Mutating a minibinder against a Clostridium perfringens head-tail connector protein

Our target is the head-tail connector protein from Clostridium perfringens.

Target sequence: MKINEVDINYLKQYLIIDEDDDDTLLSIILEAGKAYIENFTGQNFSYLNSKPDITIALLSLCTDLYENREFTVKDNNTNKIVNTILNMHKIDNLG

Starting minibinder: SKETVKEYIEGFLEIAEFILSLFLEALEEDEDGDDESREELASAFVKVIERLAKKIEELLAKQ

Folding the sequences together gives this model.
């Protein structure tokens, strides 16, 4: 699955959300997750869209952003897993 | 409406705070980094915040 295929409807299915109350929040979360990945790695969209582990990182980050509203962030192994994947793709680390 | 704007701003702040924590974690783990590397992380954070602010503007314009 590619990151251009991750939209609000897909994210709701992934998070098992069957109501529309959080659609605005999810839109902001999805934008934040994509923005973080793009700016952390410095990679363009074409590169990121071709990498399945980037899609995993996006979904993991969006899950964590959504759960953070329920105050579970302090021992966040998800942050380390996401950043580990992103460091593997970061331009400075590759070059 | 006033209530919708409040909801968008509150969501922005919560997400921005979480994004800040991700960049601070990356900065702490970058112990071998130089000033340029730290400036790049700071620039990346600002760019994420700018993109979120633009997203909020788009959502408000759709009302």
């Amino acid at each position: 699955m590619k990151i251009n295929e991750v939209d609000i409807n897909y994210l709701k299915q992934y998070l098992i959300i069957d109501e529309d109350d959080d659609d605005t929040l999810l839109s902001i979360i999805l934008e934040a997750g994509k923005a973080y990945i793009e700016n952390f790695t410095g990679q363009n969209f074409s590169y990121l869209n071709s990498k399945p582990d980037i899609t995993i990182a996006l979904l993991s980050l969006c899950t964590d952003l959504y759960e953070n509203r329920e105050f579970t962030v302090k021992d966040n192994n998800t942050n380390k897993i996401v950043n580990t994947i992103l460091n593997m793709h970061k331009i400075d680390n590759l070059g | 409406s006033k209530e919708t704007v409040k909801e968008y701003i509150e969501g922005f702040l919560e997400i921005a705070e979480f994004i800040l924590s991700l960049f601070l974690e990356a900065l702490e783990e970058d112990e071998d980094g130089d000033d340029e590397s730290r400036e790049e992380l700071a620039s990346a954070f600002v760019k994420v915040i700018e993109r979120l602010a633009k997203k909020i503007e788009e959502l408000l314009a759709k009302q």

Every structure and every change in binding here is computed by a model that predicts and rates each variant's interface, and none is measured.

We begin with the binder mutation A26Q, in helix 1, where alanine rests against the target's F40. Predicted binding is unchanged. Glutamine keeps that contact and adds nothing steady, so the starting sequence remains our working design.

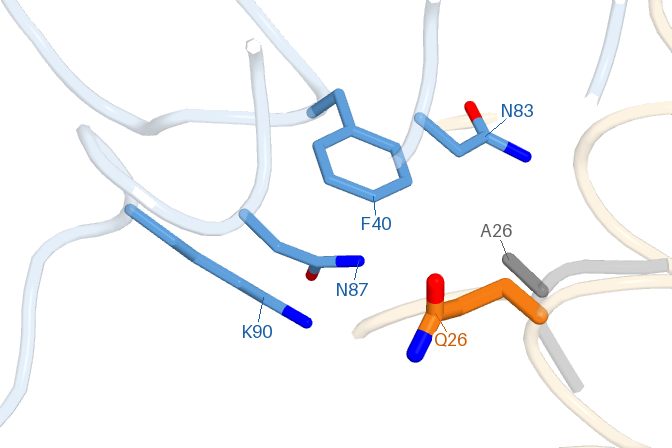
A26Q, with the old side chain in gray, the new one in orange, and target residues F40, N83, N87 and K90 in blue. Dashes in these pictures mark polar contacts in a single prediction; only those that persist from model to model count as bonds in the text.

Next comes Y8S/I56K. The binder's Y8, in helix 1, touches target T24, and its I56, in helix 2, touches target I28. The variant ranks about level with the working design. Serine only grazes the target and lysine finds no lasting partner, so neither original side chain seems essential.

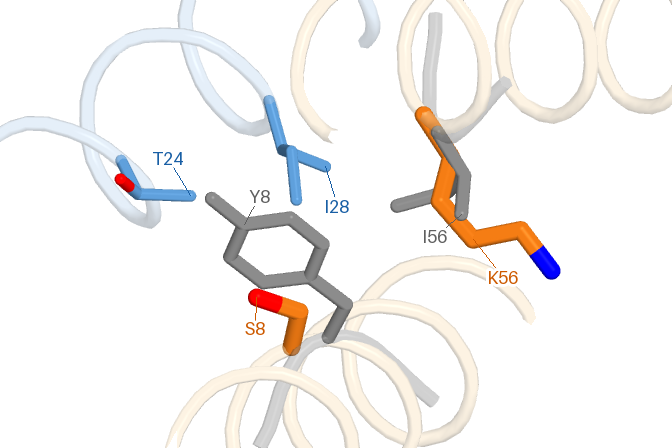
Y8S/I56K beside target T24 and I28.

Now take F18K/V48E. In helix 1, phenylalanine lies against target L61, D64, L65, N68 and V73; in helix 2, valine meets target A35 and N39. Predicted binding is far weaker, and the model cannot place the binder reliably. Burying charges is a plausible cause, though either mutation could be responsible.

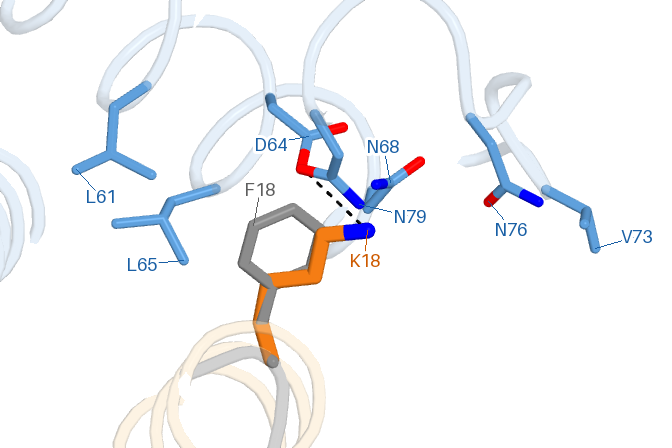
F18K among target L61, D64, L65, N68 and V73.

R51L/L59W alters helix 2. Arginine lies over target E31 and A35 and forms salt bridges with E31 and E38, while leucine touches target I28. This pair scores far below the working design. With no dependable structure, we can only suspect the lost charge pairing or the bulk of tryptophan.

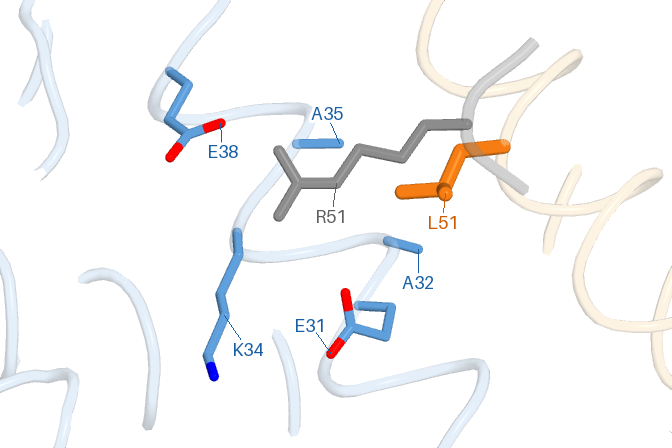
R51L near target E31, A35 and E38.

In L22R/K47M, we replace a helix 1 leucine touching target Y36 and N79, and a helix 2 lysine touching target N39. The modelled interaction gets much weaker, and the binder's position becomes uncertain. Arginine may suit the leucine's site poorly, but this trial does not isolate it.

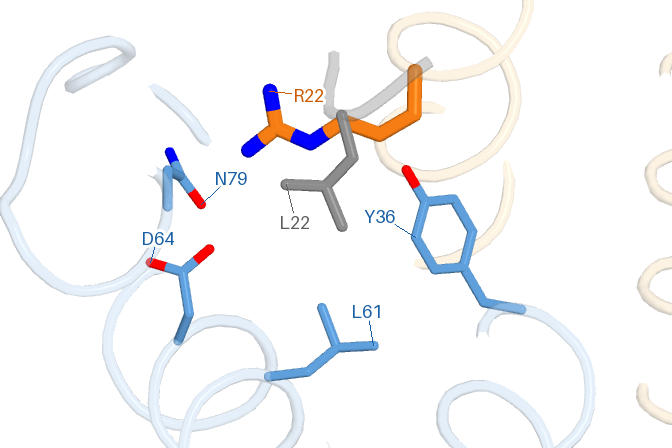
L22R with target Y36, L61, D64 and N79.

Consider S21A/L52I. The serine, in helix 1, just brushes target N79; the leucine, in helix 2, contacts target E31 and A32. Predicted binding is improved, and both mutations enter the working design. Alanine has no steady partner and isoleucine keeps only target A32, so the contacts do not explain the gain.

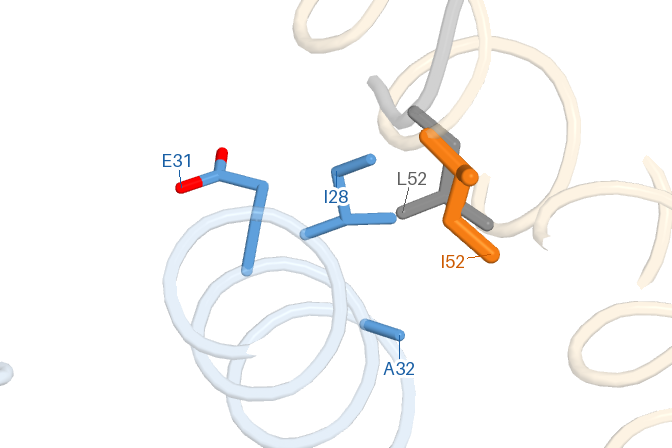
L52I beside target I28, E31 and A32.

A21N then changes that new alanine, which sits clear of the target. The ranking hardly moves, and we keep alanine. Asparagine merely skims target T72 and V73, suggesting a position at the rim of the interface.

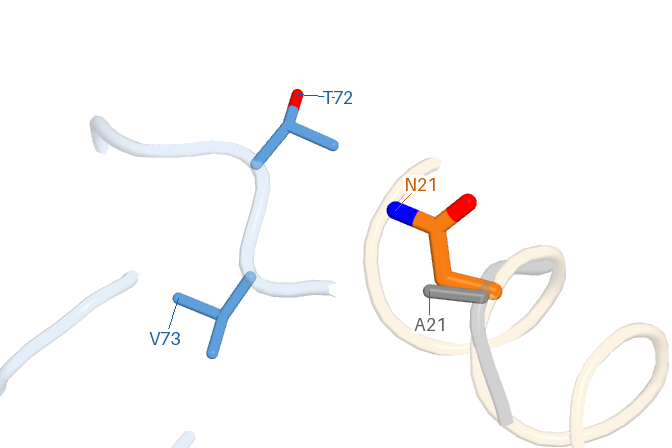
A21N near target T72 and V73.

E3F takes us to the binder's N-terminal loop, where glutamate makes no lasting contact. The variant ranks higher and becomes the working design. Phenylalanine settles on target T24 and L25, and the backbone of binder L22 gains a hydrogen bond to target N83. Covering the target's hydrophobic L25 is a likely benefit.

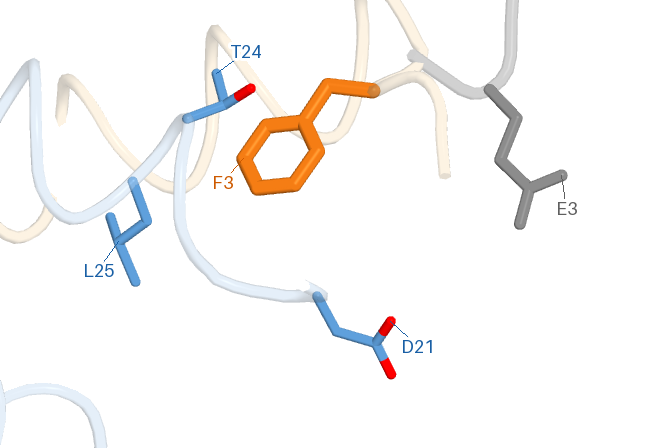
E3F with target D21, T24 and L25, the old binder laid onto the new pose.

With A26G/K47Y, we change the residues touching target F40 and N39, respectively. Predicted binding is sharply reduced. Tyrosine meets target A35 and N39 and hydrogen-bonds to E38, but glycine loses target F40, and the bond to target N83 disappears. Glycine may loosen helix 1, or tyrosine may shift the binder; we cannot separate the two.

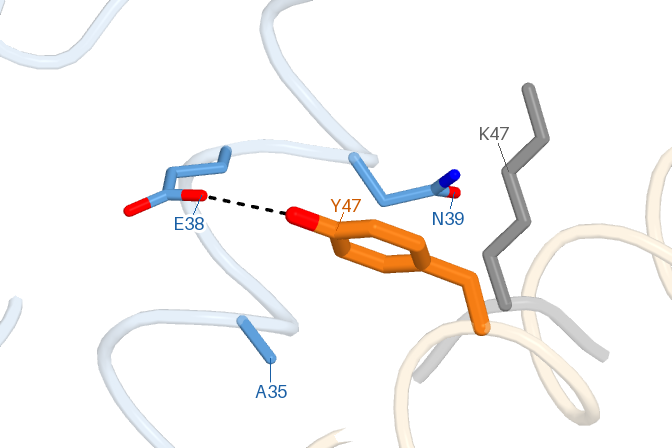
K47Y beside target A35, E38 and N39.

L22R/E25N lies entirely in helix 1. Leucine now contacts target Y36, with its backbone bonded to target N83, and glutamate grazes target N79, K80 and N83. The variant ranks far lower. Asparagine only brushes target N79, while arginine gains a salt bridge to target D64 and a hydrogen bond to N79 but loses the N83 bond. Both pairs containing L22R fare badly, which suggests that new polar contacts do not repay the cost of burying arginine here.

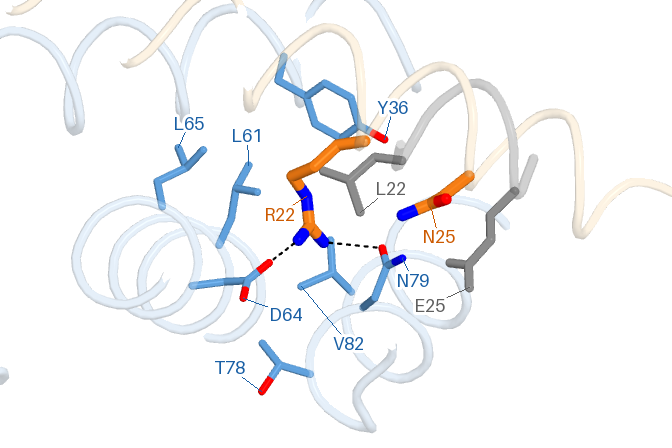
L22R/E25N among target Y36, L61, D64 and N79.

In Y8F/K55H, the tyrosine starts against target T24 and I28, and the helix 2 lysine along target S27, I28 and E31. Predicted binding is essentially unchanged. Phenylalanine keeps the same partners, while histidine retains target I28 and E31 and hydrogen-bonds to S27. These look like equivalent ways to cover one surface, and neither is carried forward.

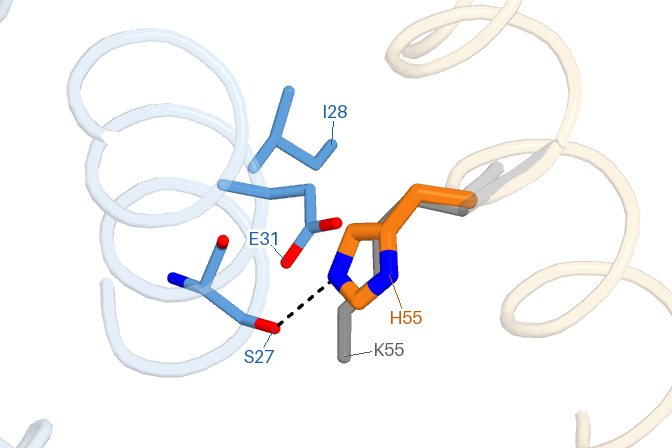
K55H with target S27, I28 and E31.

What about F18V alone? The ring currently spans target L61, D64, L65 and N68. The variant scores about the same, so phenylalanine stays. Valine reaches only target L65, which binder I19 now touches in place of binder I15. Apparently a smaller hydrophobic side chain is enough here.

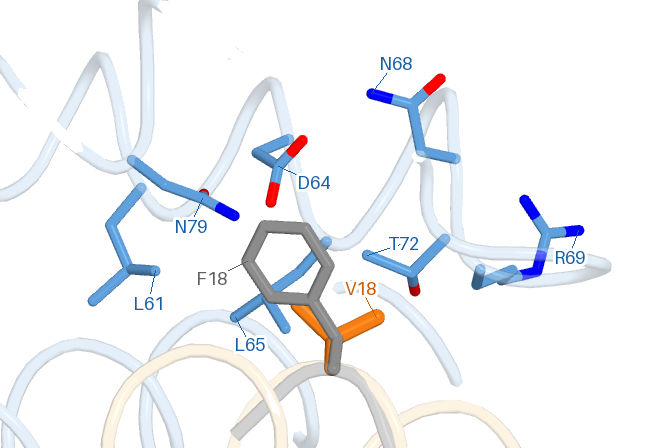
F18V among target L61, D64, L65 and N68.

F18K/V48Q replaces that same ring, together with the valine lying against target A35, Y36 and N39. Predicted binding is far weaker, with no reliable placement of the binder. Using neutral glutamine at position 48 does not rescue the earlier pairing, so the trouble may be lysine, or polarity at either site.

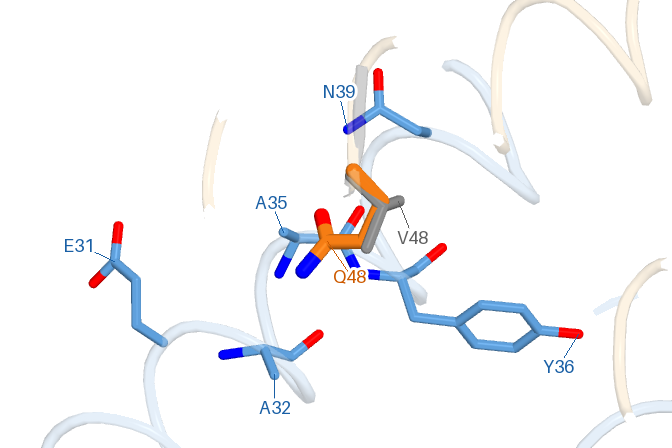
V48Q near target A35, Y36 and N39, the variant laid onto the earlier design's pose.

G33P/V48I changes that valine again, along with a loop glycine that has no steady target contact. The modelled interaction gets much weaker. Isoleucine keeps valine's partners and proline gains none, so the contacts offer no explanation. Proline could strain the loop, or the larger side chain could crowd a tight site.

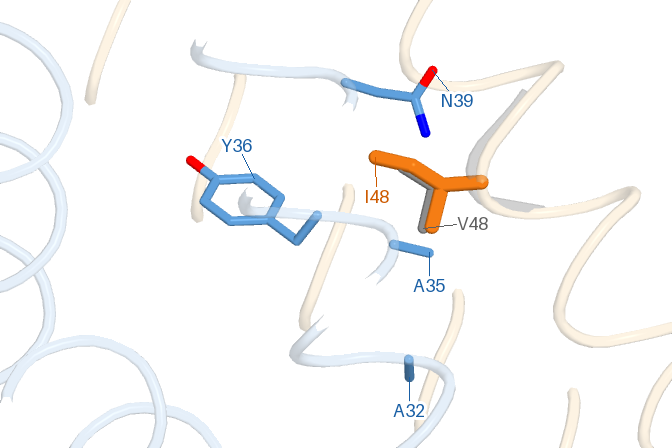
V48I beside target A32, A35, Y36 and N39.

Back in helix 1, Y8R/F23Y replaces the tyrosine on target T24 and I28 and the phenylalanine on target Y36. It scores far below the working design. Arginine loses target I28, while the new tyrosine touches target Y36 and F40. Since serine is tolerated at position 8 in an earlier pair, losing the ring is an unlikely explanation by itself. The new charge or the hydroxyl at position 23 may be responsible.

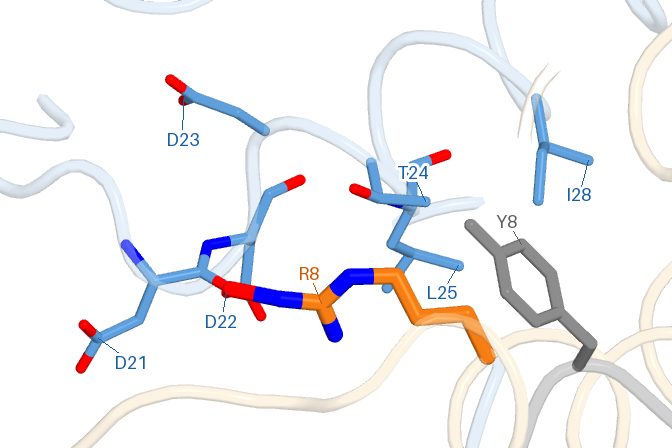
Y8R near target D21, T24, L25 and I28.

G11I/A26Q combines a helix 1 glycine that lacks any steady contact with the alanine on target F40. Predicted binding is stronger, and the working design takes both mutations. Isoleucine reaches target L25 and I28, and glutamine keeps target F40 while hydrogen-bonding to N87. Because A26Q alone makes no difference in the starting design, isoleucine filling a hydrophobic gap is the likelier cause, though the new hydrogen bond may contribute.

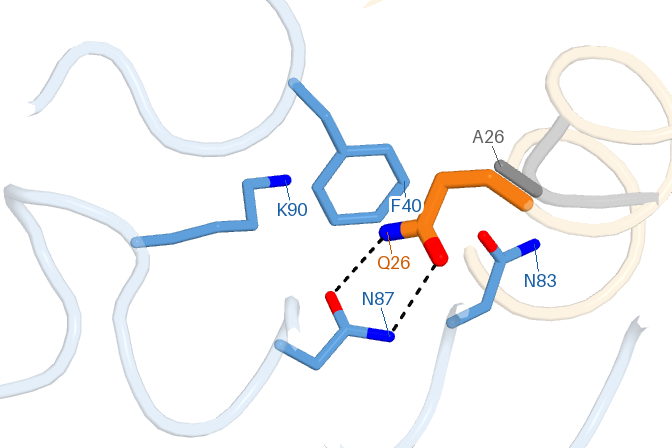
A26Q with target F40, N83, N87 and K90.

F3E now restores glutamate where phenylalanine covers target T24 and L25. Predicted binding is about unchanged, and we retain phenylalanine. Glutamate leaves the surface, while contacts appear elsewhere, including binder I15 with target I29. Perhaps the ring matters less now that binder I11 also covers target L25.

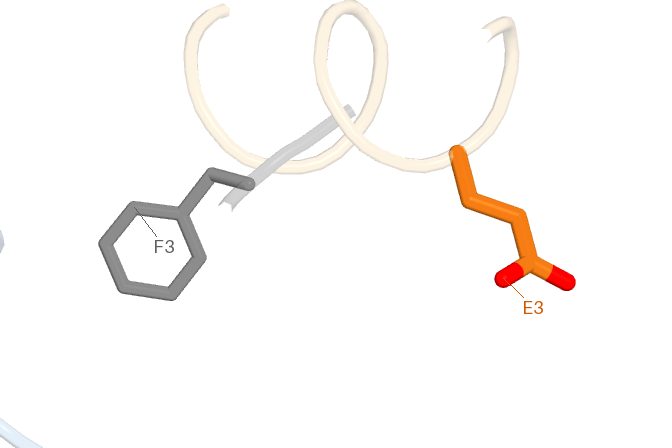
F3E, the old binder laid onto the new pose, with no target residue close enough to be drawn.

F3E/A44K makes the same reversal and replaces a helix 2 alanine touching target N39. It ranks level with the working design, which stays as it is. Glutamate touches target T24. Lysine keeps target N39 and hydrogen-bonds to the backbone of target F40, but repulsion from nearby target K90 may cancel any benefit.

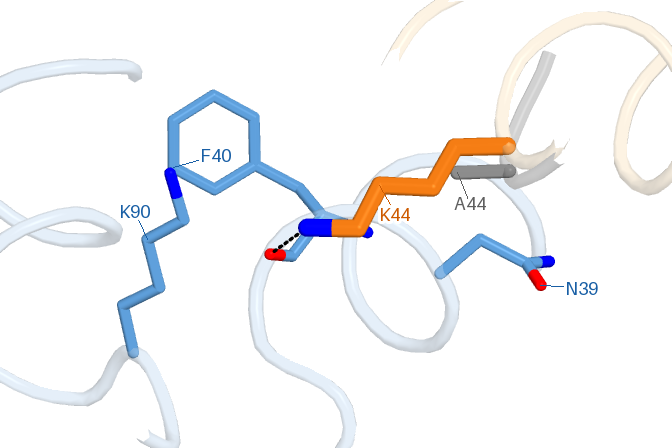
A44K beside target N39, F40 and K90.

F18N/R51Y changes the ring on target L61, D64, L65 and F71, and the arginine bridging target E31 and E38. Predicted binding is greatly reduced. Asparagine touches only target L65; tyrosine stays on target E31 and A35 and hydrogen-bonds to E31, without the salt bridges. Valine is tolerated at position 18 with equally little contact, so I suspect asparagine's polarity, the lost charge, or both.

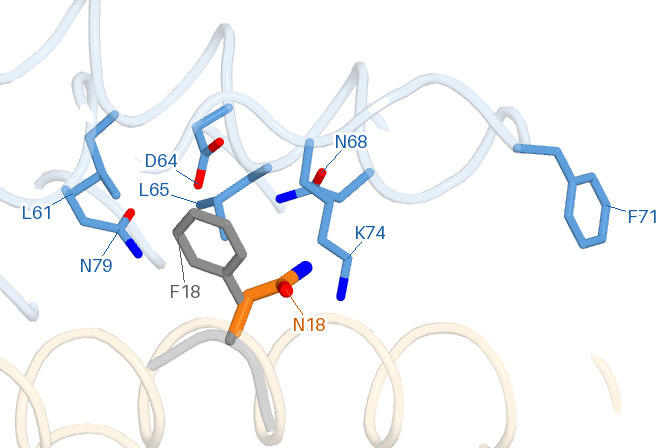
F18N among target L61, D64, L65 and F71.

The best design overall therefore carries E3F/G11I/S21A/A26Q/L52I, and its predicted binding is far stronger than that of the starting design, with a confidently modelled interface.

Final sequence: SKFTVKEYIEIFLEIAEFILALFLEQLEEDEDGDDESREELASAFVKVIERIAKKIEELLAKQ

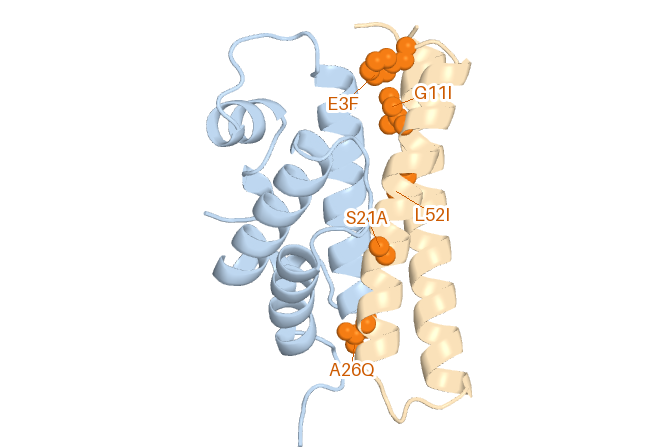
The whole final complex, with the target in pale blue, the binder in pale orange, and side chains that differ from the start as orange spheres.

So what does this target want? The predictions favor a hydrophobic face on binder helix 1: I11 against target L25 and I28, binder I15 and F18 against target L65 and F71, and binder I19, L22 and F23 around target Y36. Position 18 accepts valine as well as phenylalanine. A ring at position 3 helps, but seems dispensable once binder I11 and Q26 are present, with that glutamine reaching target F40 and N87.

On helix 2, the predictions favor compact hydrophobic residues, V48 facing target A35 and N39 and binder I52 facing target A32, with arginine at position 51 pairing with target E31 and E38. Binder positions 8, 21, 44, 55 and 56 allow some variation.

They argue against charged or polar residues at binder positions 18, 22 and 48, and against removing the charge at 51. They also suggest caution with A26G/K47Y, G33P/V48I and Y8R/F23Y. All of these warnings come from paired mutations, so the blame on any single residue remains an inference.